# Side-chain replacements in a minibinder against an Asp/Glu/hydantoin racemase

Target, an Asp/Glu/hydantoin racemase from Paenibacillaceae (possibly a single domain of it): MKLKIACLHAHESNIAYIDGLRVPDGLSWAHYVDPGLIARMGADESFTEDHARAHVVRQLEWMAKAGADAILITCTNYIALLDESQLAVKLPILKIDEPFFEEICRRTGPQALLFTNPATVAGTMSRLYDYAERGNRGRPQIETVVLPEAFGLIMRGEKGAYQDVVQAELDRLLDAEPARPVSVAQLSMVDAAEQAEAARGVTIGHPLRPLASVVEALARELGGR

Starting design, a 63-residue minibinder: MKIYGNVLESDVEKILAELDAEILSRVEYDGEIFVYVKIETDDIEDYHKLVDLSDPDSLFEIQ

Modelled complex:
Amino acid sequence: MKLKIACLHAHESNIAYIDGLRVPDGLSWAHYVDPGLIARMGADESFTEDHARAHVVRQLEWMAKAGADAILITCTNYIALLDESQLAVKLPILKIDEPFFEEICRRTGPQALLFTNPATVAGTMSRLYDYAERGNRGRPQIETVVLPEAFGLIMRGEKGAYQDVVQAELDRLLDAEPARPVSVAQLSMVDAAEQAEAARGVTIGHPLRPLASVVEALARELGGR
Amino acid sequence: MKIYGNVLESDVEKILAELDAEILSRVEYDGEIFVYVKIETDDIEDYHKLVDLSDPDSLFEIQ
Repeated sequence: MKLKIACLHAHESNIAYIDGLRVPDGLSWAHYVDPGLIARMGADESFTEDHARAHVVRQLEWMAKAGADAILITCTNYIALLDESQLAVKLPILKIDEPFFEEICRRTGPQALLFTNPATVAGTMSRLYDYAERGNRGRPQIETVVLPEAFGLIMRGEKGAYQDVVQAELDRLLDAEPARPVSVAQLSMVDAAEQAEAARGVTIGHPLRPLASVVEALARELGGR
Repeated sequence: MKIYGNVLESDVEKILAELDAEILSRVEYDGEIFVYVKIETDDIEDYHKLVDLSDPDSLFEIQ
């Protein structure tokens, strides 16, 4: 193996999404899970935000010492806590939602962004707009579309019904405005998005495809020159 | 599946008592001693038990 990317997850369920990415030969993953940080922030009044920021730095430096060519952070709470200026490590750091946000920001005109979990909308939109501002770009024109009925299905473990509802809404959006770009905001929606793409012969945005492209580009840069 | 944990030395006795864990190494970081342990298992509940026995500052690797 020529290249290793160390992933920092808050929950082990995210490992499968990363393992499922199509990556170049000679690239391997090392999956690290830190399940305690967010729970401690919620439960321990003596554990401050400064403690949490230092904790994230410590974990990344530990992962780097174990041998990695790059780091991927899949938890947005960890991304929000990270101050890269405090890192001694000099590795590329990939943040799971930024390739997706870059794809959104490259488009002009109105676009739709579909959610099923209402609790994630405000945070995702805030991070997207912050990302656009850091790139000296105007705010993308986003219609947020929320399917709270679908959220109940996934919470009950009804994955097949969940995917059917998401795909049906993608079909409705595309039928109404065939030229308007549509994206799904959540990893749980990617399978439905890909099924709708295959059925309709269009591209539907989702977080994993642009992530895979960035990983491939990084692997070429680090391994090929 | 292989599960590795970077756990506090003070938790190691509990972990060895409850899980079939192997000590691989020790390292000092910021005044604390961390012990790298390995569990080889087909049961994700061994991972959850390792987490429950460990300090919140612990980091785990799952292969």

The site centers on a target strand, A30 to D34, and the loop residue P35 after it. Helices around it supply E12 and I15, G36 and R40, and a face running from H55 to M63. Every structure and change in binding described here is computed, and none is measured.

In the starting design, the binder's fourth strand pairs with the target strand through backbone hydrogen bonds, binder F60 to target V33 and binder I62 to target H31. Binder N6, V27 and Y29 lie against target W62 or R58. The binder's second helix reaches target E12 and P35, and its D57 forms a salt bridge with target R40.

Each step is compared with the working design, the best one so far.

## The first strand and target W62

Step 1 is N6L, and its predicted effect on target engagement is an improvement. Binder position 6 rests on target W62 both before and after. Leucine plausibly suits that broad aromatic surface better than a polar amide, which is costly to shield from water.

Other contacts shift too. Binder Y29 now touches target W62, and binder Y47 reaches target V33. The backbone hydrogen bond to target Q59 passes from binder D57 to S58, and D57 loses contact with target H55. N6L enters the working design.

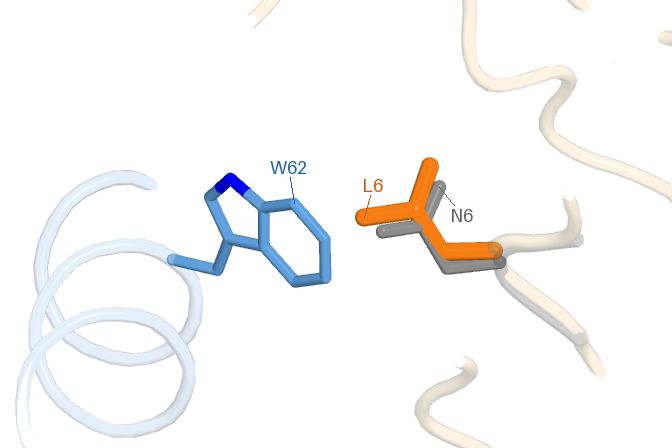
N6L beside target W62, with the old side chain in gray, the new one in orange and target residues in blue. Each close-up shows one of several predicted models, with close polar atoms joined by dashes; the text follows the consensus of the predictions, so the two can differ.

## The fourth strand and second helix

Step 2, L59F, has a strongly unfavorable effect on computed binding. In the working design, binder L59 sits on the fourth strand against target Y32 and Q59. Phenylalanine keeps these partners and adds target D34 and W62, while binder D30 gains a salt bridge with target R58.

However, the neighboring binder loop loses its backbone hydrogen bonds from D57 to target R58 and from S58 to target Q59. The larger ring may touch more of the target at the cost of unseating that loop. Leucine stays.

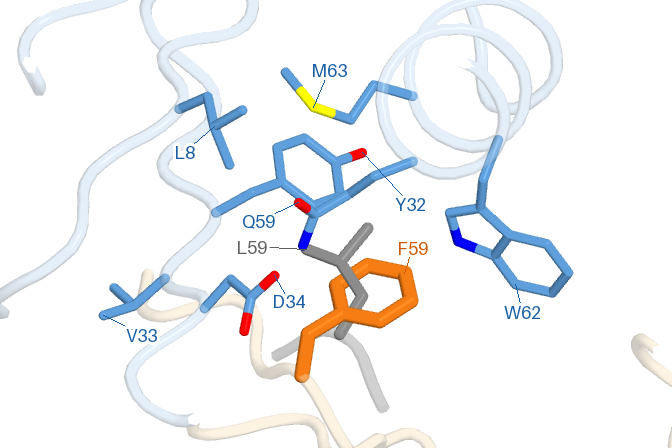
L59F among target residues including Y32, D34, Q59 and W62.

Step 3, E61S, gives what is probably a much worse binder. Binder E61, on the same strand, lies against target Y32, where the carbon stretch of glutamate can cover part of the ring. Serine may be too short to do this, but the variant has no reliably modelled placement on the target, so the explanation is tentative. E61 is retained.

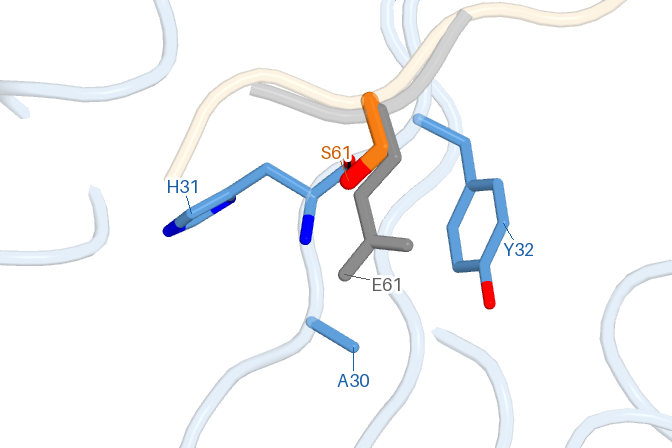
E61S near target A30, H31 and Y32.

Step 4, V51I, appears in the prediction to compromise binding severely. Position 51, on the binder's second helix, contacts target P35 with either side chain, so the contacts do not explain the drop. There may simply be no room for an extra carbon. The working design keeps valine.

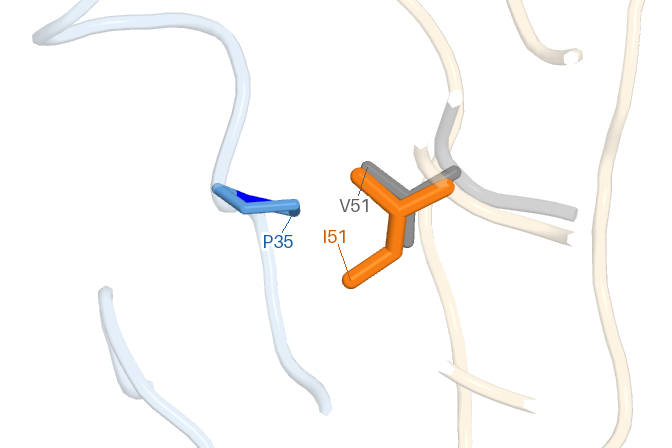
V51I next to target P35.

With L59M in step 5, predicted binding gets far worse. Leucine's contacts with target Y32 and Q59 cannot be compared with methionine's, because the modelled pose becomes uncertain. Methionine is also hydrophobic, but it is unbranched and more flexible, which suggests that shape matters here. It is not adopted.

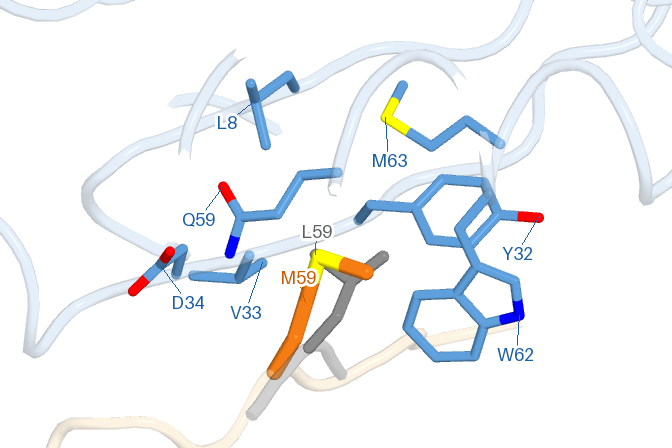
L59M with target Y32, Q59, W62 and M63 among its neighbors.

I'd call step 6, L59Q, a heavy loser for predicted binding. Again no dependable pose emerges. Glutamine gives up leucine's branched shape and brings a polar amide to the spot beside target Y32, and either change could contribute. Binder L59 remains.

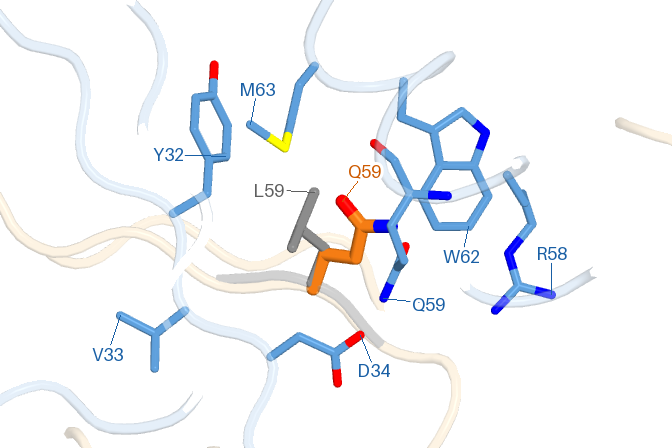
L59Q laid onto the earlier design's pose, near target Y32, Q59 and W62.

## The second strand

Step 7 is V27T, and modelled engagement improves relative to the working design. Although binder V27 touches target W62 in the starting design, neither valine nor threonine holds a steady target contact in this comparison, so the interface offers no direct explanation.

Threonine keeps the branching close to the backbone that suits a strand and swaps a methyl for a hydroxyl, which may be more comfortable if the position is partly exposed to water. V27T is carried forward with N6L.

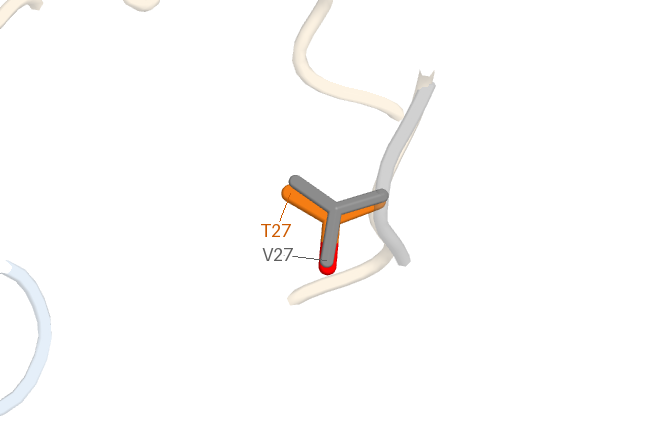
V27T, with no target residue close enough to be drawn.

## Binder position 59 in the N6L/V27T design

Step 8 repeats L59F in this background, and the computed effect is again strongly unfavorable. Binder L59 now lies against target W62 as well as Y32 and Q59, whereas the phenylalanine variant cannot be placed with confidence. The result agrees with step 2 in suggesting that the ring fits poorly. Leucine is kept.

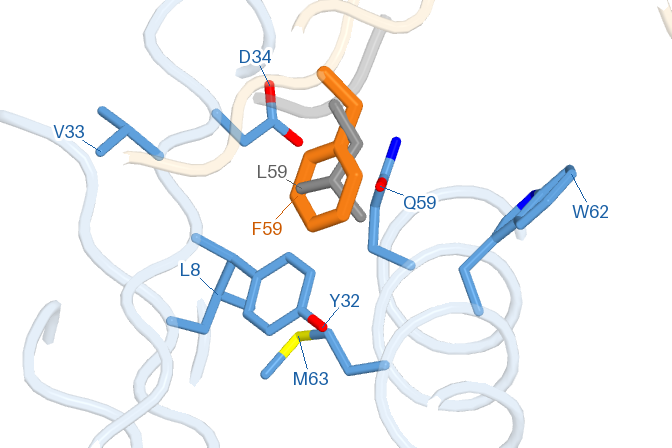
L59F in the N6L/V27T design, near target Y32, Q59 and W62.

Step 9, another try of L59M, probably makes a far worse binder. This time there is a pose to inspect. Methionine keeps leucine's contacts with target Y32, Q59 and W62 and extends to target M63. Meanwhile, binder D57 loses its hydrogen bond to target H55, and binder S58 loses its backbone hydrogen bond to target Q59.

As in step 2, a longer reach comes with a loosened loop. Leucine seems to fill this space while letting the adjacent backbone settle, and it stays.

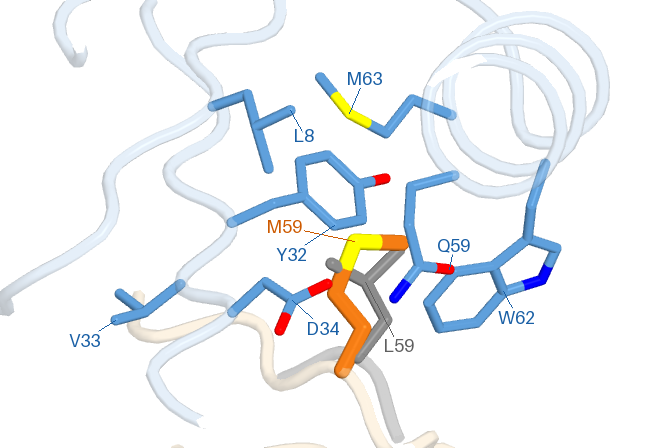
L59M in the N6L/V27T design, near target Y32, Q59, W62 and M63.

## Facing target R58 and Q59

Step 10, D30N, appears to weaken modelled binding. Neither side chain at this binder loop position makes a steady target contact. The replacement preserves size but removes a negative charge near target R58, so a lost electrostatic attraction is a possible cause. D30 is retained.

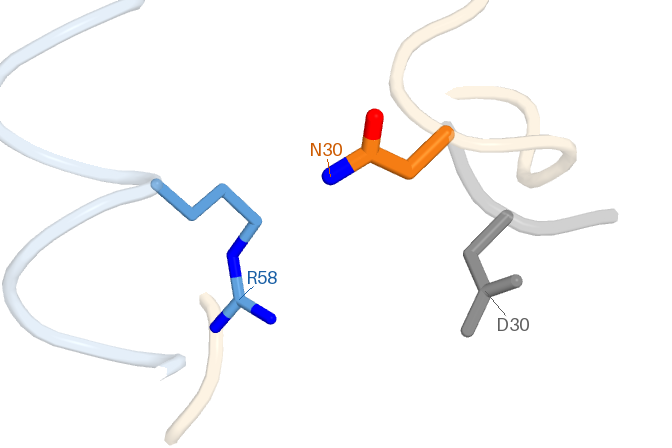
D30N near target R58.

With Y29R in step 11, predicted binding gets better. Tyrosine, on the binder's second strand, lies against target R58 and W62. Arginine gives up that packing and hydrogen-bonds to target Q59, although it also brings its positive charge close to target R58.

Next door, binder D30 forms a salt bridge with target R58, which may offset the repulsion. Binder D57 leaves target R58 and makes its backbone hydrogen bond to target Q59 instead. The benefit plausibly comes from this rearranged polar network as a whole. Y29R joins the working design.

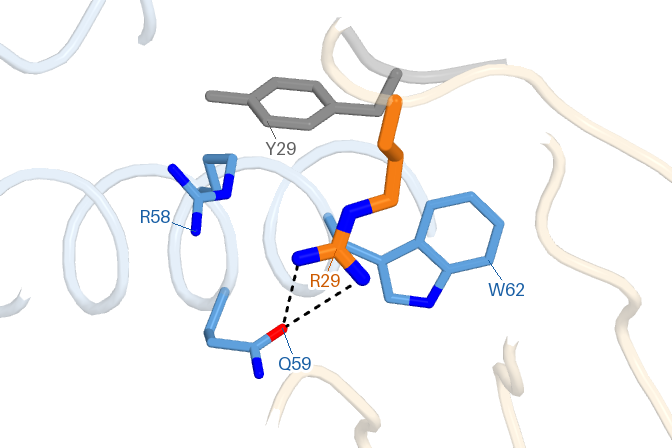
Y29R beside target R58, Q59 and W62.

## The 56–58 loop and the strand beyond it

I'd call step 12, P56T, about neutral for predicted binding. Proline and threonine both rest on target G36 and R40, so the rigid proline ring does not seem essential to this binder loop. With no clear gain, P56 stays.

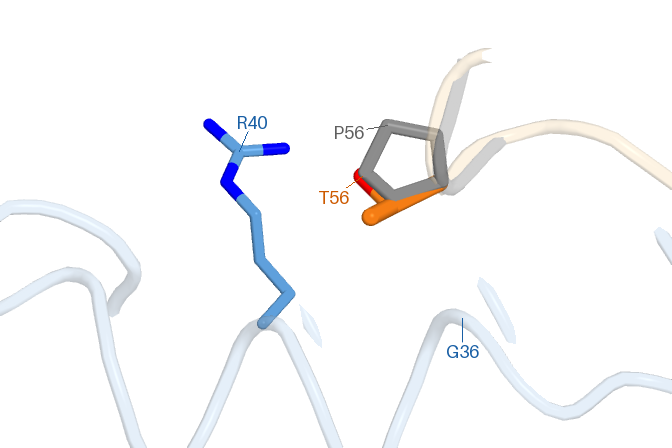
P56T against target G36 and R40.

Step 13 is F60I, and predicted engagement falls sharply. The backbone hydrogen bond from binder position 60 to target V33 survives, but the side-chain contact with target P35 disappears. Binder D57 also loses its backbone hydrogen bond to target Q59, while binder Y47 gains a hydrogen bond to target E12.

Aromatic rings often pack well against proline, and the shorter isoleucine apparently cannot supply that surface. F60 is kept.

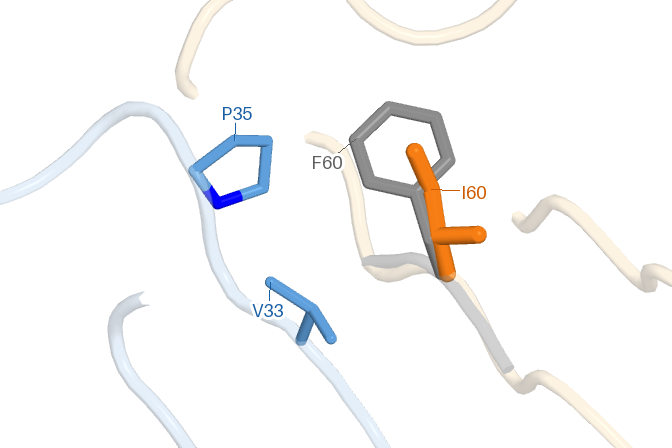
F60I near target V33 and P35.

Step 14, S58D, is strongly unfavorable for computed binding. Binder S58 makes a backbone hydrogen bond to target Q59, whereas aspartate only grazes target V33, D34, P35 and Q59. Binder D57 goes from hydrogen-bonding with target H55 to merely touching it, and binder Y36 loses contact with target W62.

A new negative charge beside binder D57 and near target D34 may push the loop out of position. Serine remains.

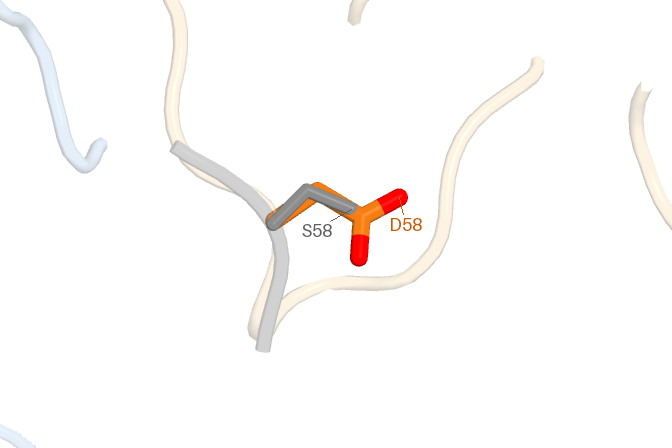
S58D, shown without target residues because none is close enough to be drawn.

Step 15, F60Y, is probably a neutral change. Tyrosine preserves both the backbone hydrogen bond to target V33 and the packing on target P35. Together with F60I, this suggests that the aromatic ring is what matters, with the hydroxyl merely tolerated. The working design keeps phenylalanine.

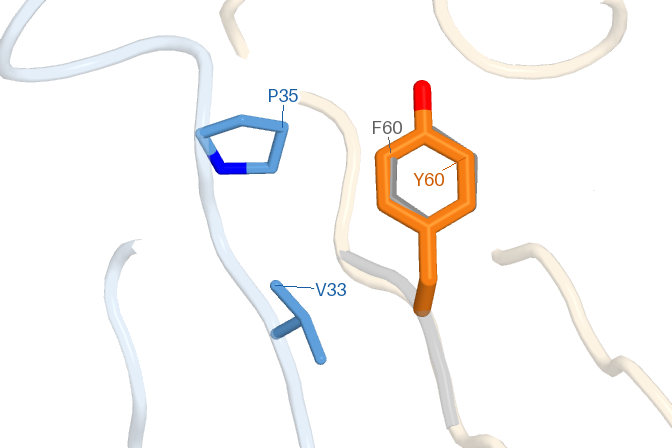
F60Y near target V33 and P35.

## The whole interface

The best design is N6L/V27T/Y29R. It is predicted to bind far better than the starting design, and its interface is modelled with confidence.

Final design: MKIYGLVLESDVEKILAELDAEILSRTERDGEIFVYVKIETDDIEDYHKLVDLSDPDSLFEIQ

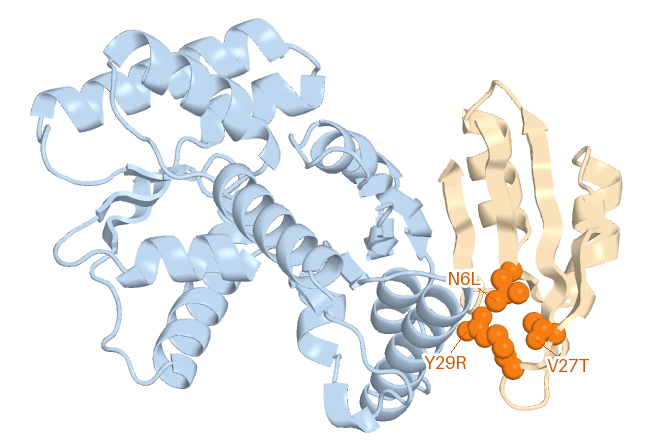
The final complex, with the target in pale blue, the binder in pale orange and the side chains that differ from the start as orange spheres.

The predictions favor a binder that pairs a strand with target H31 and V33 and places closely fitted side chains around it. Binder position 59 prefers leucine against target Y32, Q59 and W62. Position 60 prefers an aromatic ring, phenylalanine or tyrosine, on target P35. Valine at 51 also meets target P35, and glutamate at 61 covers target Y32.

At target W62, the models favor leucine at binder position 6 and threonine at 27, which touches the tryptophan in the final complex alongside binder Y36. Toward target R58 and Q59, they favor polar partners: arginine at 29, aspartate at 30 and serine at 58. Position 56 accepts proline or threonine. Binder D57 links to target R40, H55 and Q59, while Y47 and H48 meet target E12, though none of these binder residues is varied here.

The predictions argue against phenylalanine, methionine or glutamine at binder position 59, isoleucine at 51 or 60, serine at 61, aspartate at 58 and asparagine at 30. Extra contacts alone are a poor guide on this target, especially when they come at the expense of the hydrogen bonds made by binder D57 and S58.